Client: A glutamate followed by three phenylalanines stands out on one strand of my target, a protein from Euthyneura with a cytosolic fatty-acid binding protein domain. I have a nanobody design for that site.

The target sequence is: MDNFYGSWKVQLDKTVGVAEVGKLFGWTEEKQQQISSLDYTLLIEASGDKTRCFLDYGAISLEFFFKLGEPFDYTGADGTQAKCTVVLDGGRLVESYVSDAGPKWQTERALNGSTMTATTTFEGADVKCIQVLVKV

The starting nanobody is: QVQLVESGGGMVQPGGSLRLSCAASGFTFSRSDMSWVRRAPGKGPEWVSTISSKGGDTDYADSVKGRFTISRDNAKNTLYLQMNSLKPEDTALYYCAKLIRNEDTRVYYWGQGTQVTVSS

How do they fit together?

Consultant: Every structure and every effect on binding here comes from computational prediction, not from measurement. Numbering is sequential along each chain, with no antibody scheme.

The nanobody's CDR3 lies alongside that target strand. Binder residues Asp104, Arg106 and Tyr108, followed by framework Trp110, form backbone hydrogen bonds with target Phe65, Glu63, Ser61 and Ala59, respectively. Glu63 is the glutamate you noticed. In between, binder Thr105, Val107 and Tyr109 rest their side chains on the target's surface.

Client: What does Y108L, in CDR3, do?

Consultant: It ranks worse than the starting design, which remains the current lead. Tyr108 pairs with the backbone of target Ser61, lies against Ser61 and Phe54, and hydrogen-bonds to Glu63. With leucine, the complex has no reliable predicted arrangement. Leucine offers neither an aromatic ring nor a hydroxyl, and either loss could matter.

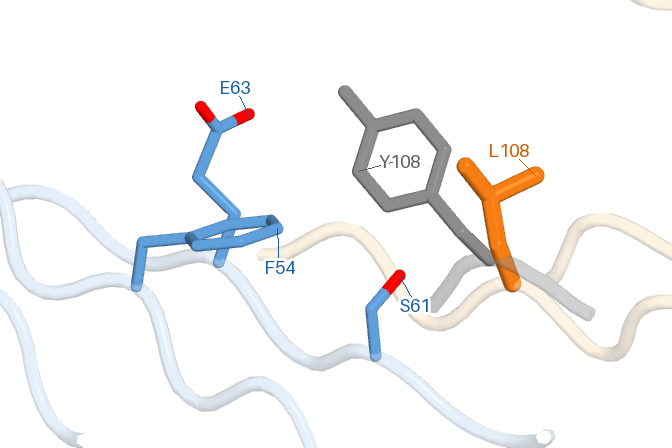
Y108L near target Phe54, Ser61 and Glu63, with the old side chain gray, the new one orange and target residues blue. Throughout, dashed lines are the polar contacts of just the one model drawn; the description keeps to bonds found in a majority of the models.

Client: And V107Y, next door?

Consultant: Predicted binding is weaker, so valine stays. Val107 nestles against target Leu62 and Thr75, whereas the tyrosine design cannot be placed with confidence. A large ring may not fit where a compact, branched side chain does.

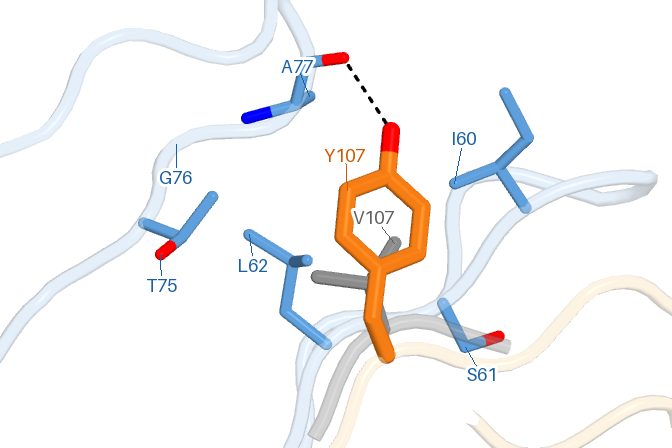
V107Y with target residues including Ile60, Leu62 and Thr75.

Client: What about reversing a CDR3 charge with D104R?

Consultant: This design is expected to be a stronger binder and becomes the current lead. Asp104 touches target Phe72 and hydrogen-bonds to the backbone of Asp73, but sits near that residue's negative charge. Arginine keeps the Phe72 contact and the backbone pairing with Phe65, lies against target Phe65 and Lys50, and forms a salt bridge with Glu70. These gains plausibly outweigh having the positive Lys50 nearby.

Other contacts shift too. Binder Asn102 and Tyr109 gain hydrogen bonds to the backbones of target Asp73 and Ala77, respectively. Binder Val107 loses touch with target Leu62, as does binder Tyr108 with Phe54 and Glu63.

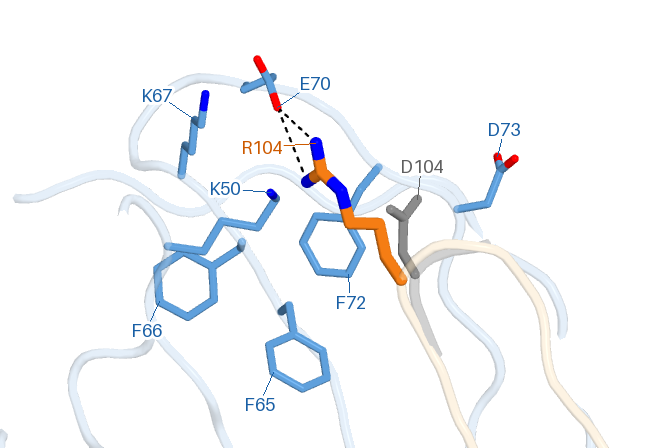
D104R with target Lys50, Phe65, Glu70, Phe72 and Asp73.

Client: How does R31K, in CDR1, fare?

Consultant: It is predicted to be harmless, ranking about the same, and is not carried forward. Neither arginine nor lysine makes a lasting contact with the target, and the positive charge is preserved.

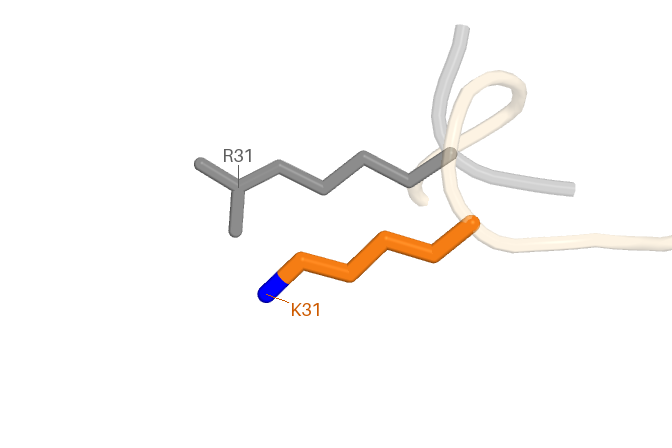
R31K, with no target residue close enough to be drawn.

Client: What happens with N102L and Y109I together in CDR3?

Consultant: The pair is predicted to destabilize the complex greatly, and both are dropped. In the current lead, Asn102 hydrogen-bonds to target Thr75 and the Asp73 backbone, while Tyr109 leans on target Ile60 and bonds to the Ala77 backbone. No dependable pose emerges for the new design. Purely hydrocarbon side chains cannot make such hydrogen bonds, which may explain the loss, but the blame cannot be assigned to either substitution alone.

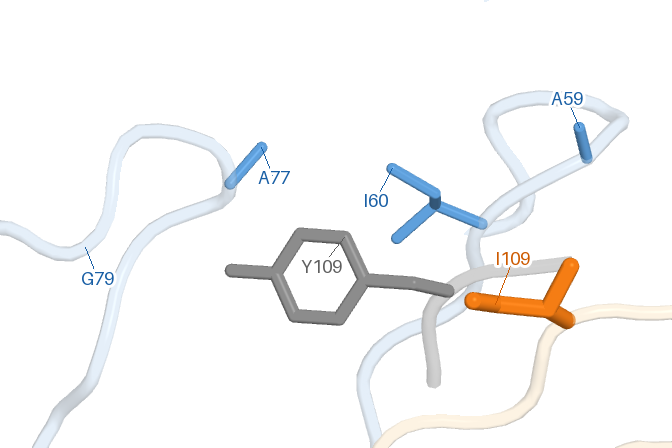
Y109I with target Ala59, Ile60, Ala77 and Gly79.

Client: And G55N, in CDR2?

Consultant: It ranks better, so the current lead now carries G55N along with D104R. Neither glycine nor asparagine steadily touches the target here, so the contacts do not explain the gain.

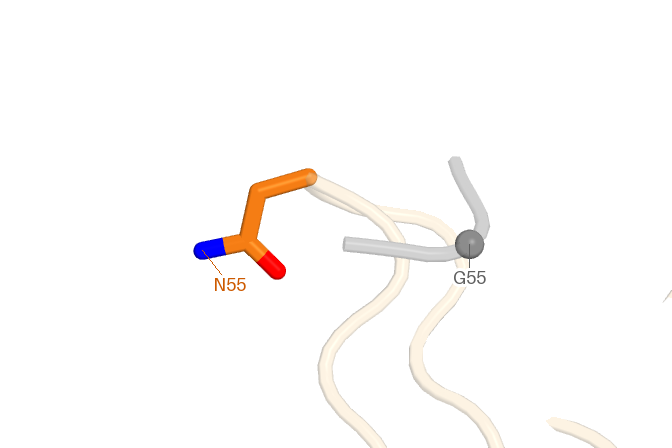
G55N, with the old binder laid onto the new pose and no target residue near enough to draw.

Client: What does Y108E do in CDR3?

Consultant: Predicted binding is far weaker, and tyrosine stays. In the current lead, Tyr108 rests on target Ser61 and pairs with its backbone. With glutamate, the pose becomes uncertain. The substitution removes the ring and would put a negative charge near target Glu63, so repulsion may add to the lost packing.

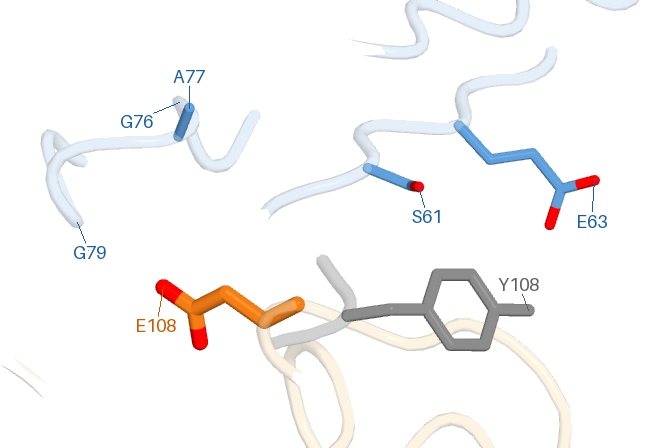
Y108E laid onto the earlier design's pose, with target residues including Ser61 and Glu63.

Client: How about R106K, also in CDR3?

Consultant: That design is expected to be a weaker binder and is set aside. Arg106 pairs with the backbone of target Glu63, lies against that residue and forms a salt bridge with it. Lysine keeps only the backbone pairing. A positive charge alone seems insufficient, perhaps because arginine's longer reach and flat guanidinium group meet the carboxylate more easily.

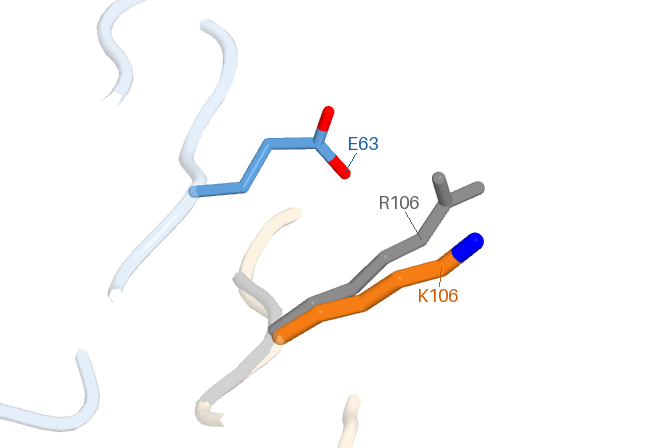
R106K beside target Glu63.

Client: And the neighbouring substitutions T105G and R106Q together?

Consultant: They rank far worse, and neither is kept. Thr105 sits against target Phe64 and Thr75 and hydrogen-bonds to the Asp73 backbone, while Arg106 engages target Glu63. The altered nanobody has no trustworthy placement. Glycine removes a side chain and loosens the backbone, and glutamine cannot form a salt bridge. Either or both could be responsible.

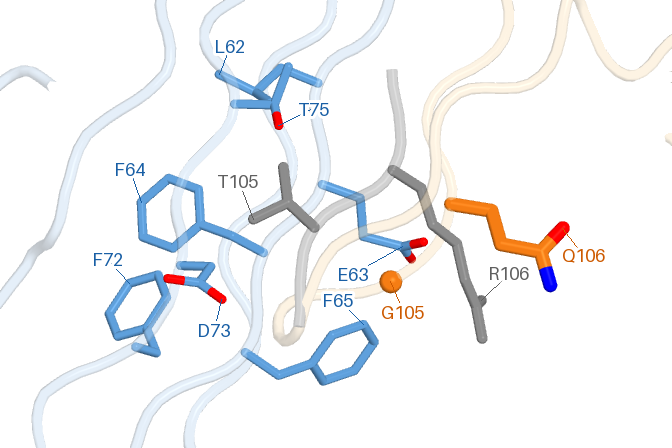
T105G and R106Q laid onto the earlier design's pose, with target Glu63, Phe64, Asp73 and Thr75.

Client: What about R104D, restoring the original CDR3 residue?

Consultant: It is predicted to be very harmful, so arginine remains. Aspartate retains the backbone pairing with target Phe65 and the contact with Phe72, but gives up the Glu70 salt bridge and the packing against Lys50 and Phe65. Binder Asn102 also loses its bond to the target Asp73 backbone, although binder Val107 regains target Leu62. This supports the idea that a long, positive side chain suits the area around Glu70 and Asp73 better than a short acid.

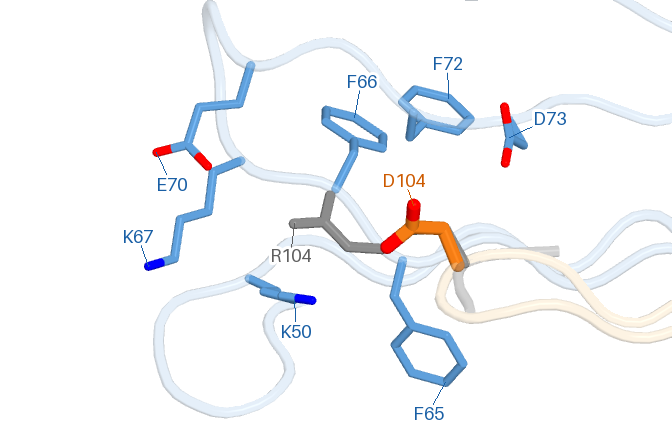
R104D with target Lys50, Phe65, Glu70, Phe72 and Asp73.

Client: How does V107S, further along the loop, compare?

Consultant: It is expected to be a much weaker binder, and the current lead stands. Val107 contacts target Thr75, while the serine design yields no reliable pose. Since both the larger tyrosine and the smaller, polar serine do worse, this position probably favors valine's size, hydrophobicity and preference for an extended backbone.

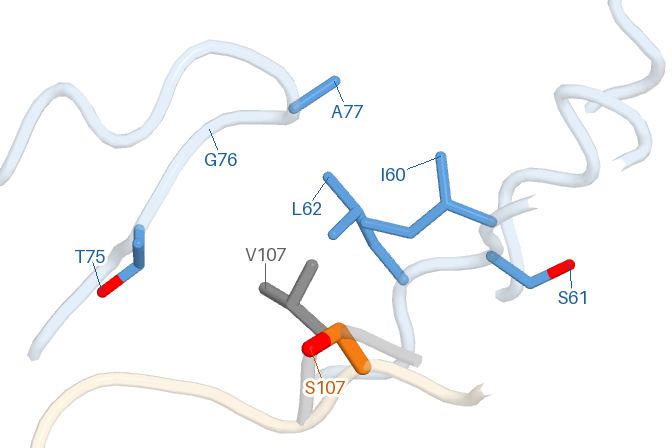
V107S with target residues including Ile60, Leu62 and Thr75.

Client: And T105L, in the same loop?

Consultant: It is predicted to destabilize the complex severely, so threonine stays. Thr105 combines packing against target Phe64 and Thr75 with a hydrogen bond to the Asp73 backbone. The leucine design is too uncertainly placed to show its contacts. Leucine is bulkier and has no hydroxyl, so it may crowd the site while leaving the target backbone without a partner.

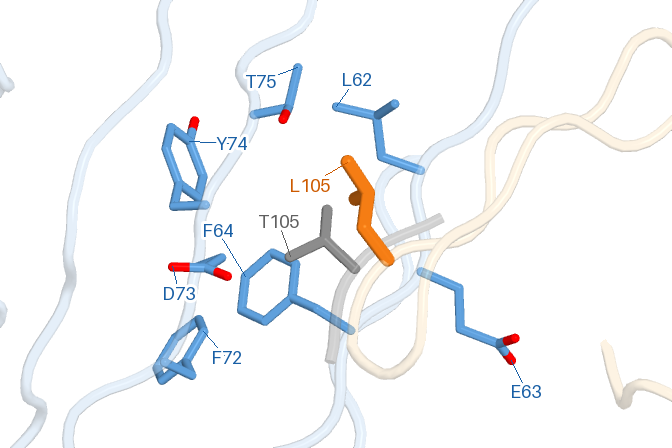
T105L with target Phe64, Phe72, Asp73 and Thr75.

Client: What does Y108F do in CDR3?

Consultant: It ranks worse and is not kept. Phenylalanine preserves both the backbone pairing and the packing with target Ser61. Only the hydroxyl is missing, and it has no steady target partner in the current lead, so the contacts leave this loss unexplained.

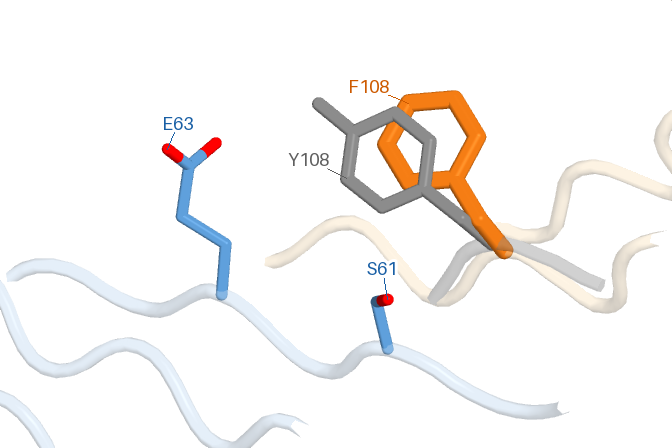
Y108F beside target Ser61 and Glu63.

Client: What about S53G in CDR2 together with I100V in CDR3?

Consultant: The pair is predicted to be helpful, and both join the current lead. Binder position 53 has no persistent target contact with either residue, and position 100 only grazes target Thr75 before and after. Both side chains get smaller, but the contacts offer no reason for the gain, and neither substitution can be credited alone.

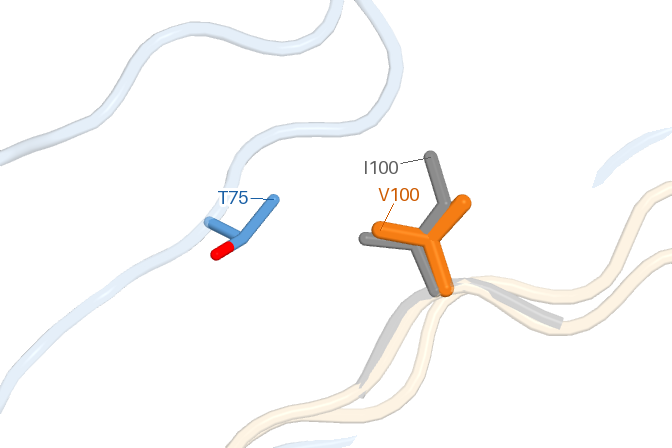
I100V near target Thr75.

Client: And Y108S, in CDR3?

Consultant: Predicted binding is weaker, so tyrosine is retained. Serine still pairs with the backbone of target Ser61 but no longer rests against that residue. Lost packing may contribute, though it cannot be the whole story at this position, since phenylalanine keeps the packing and also falls short.

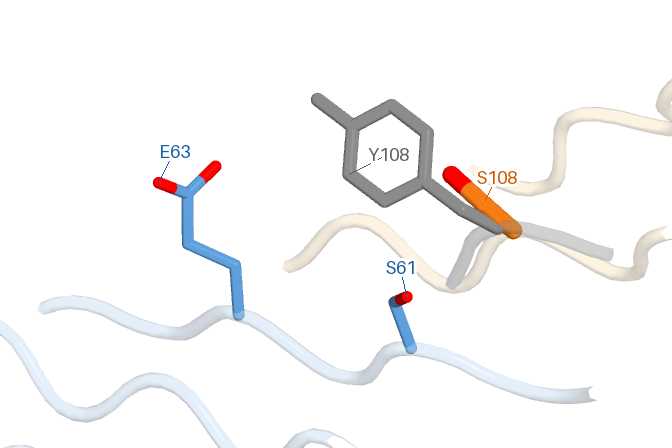
Y108S beside target Ser61 and Glu63.

Client: Which design comes out best overall?

Consultant: The one carrying S53G, G55N, I100V and D104R. It ranks far better than the starting nanobody, and its interface is predicted with confidence.

Its sequence is: QVQLVESGGGMVQPGGSLRLSCAASGFTFSRSDMSWVRRAPGKGPEWVSTISGKNGDTDYADSVKGRFTISRDNAKNTLYLQMNSLKPEDTALYYCAKLVRNERTRVYYWGQGTQVTVSS

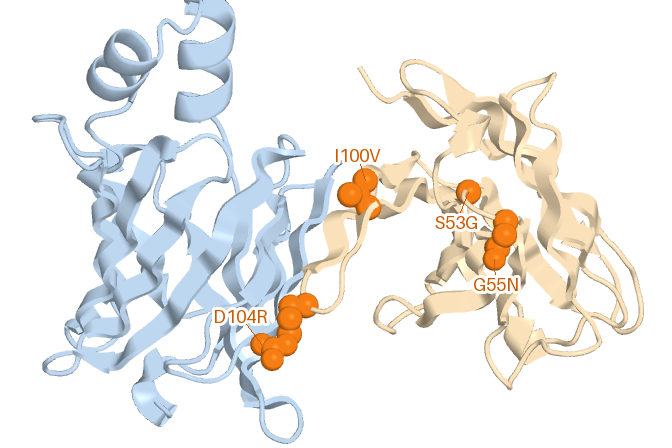
The whole final complex, with the target pale blue, the binder pale orange and the side chains that differ from the start as orange spheres.

Client: So what does this target want from a binder?

Consultant: The predictions favor an extended stretch in which binder positions 104, 106, 108 and 110 pair with the backbone of target Phe65, Glu63, Ser61 and Ala59. Side chains then decide the ranking. Arginine is favored at 104 and 106, forming salt bridges with target Glu70 and Glu63. Threonine at 105 provides compact packing and a hydrogen bond, valine at 107 fits against target Thr75, and tyrosine at 108 outranks leucine, glutamate, phenylalanine and serine.

On the flanks, binder Asn102 and Tyr109 bond to the target backbone at Asp73 and Ala77, though their value is tested only as a pair. Binder Trp110 rests on target Ala59 and Ile60 and is never varied. Away from the main contacts, the predictions also favor Asn55 and the combination of Gly53 and Val100 in the binder, for reasons that remain unclear.

They argue against acidic residues at binder positions 104 and 108, lysine at 106, leucine at 105, a much larger or a small polar side chain at 107, and stripping the polar groups from 102 and 109 together.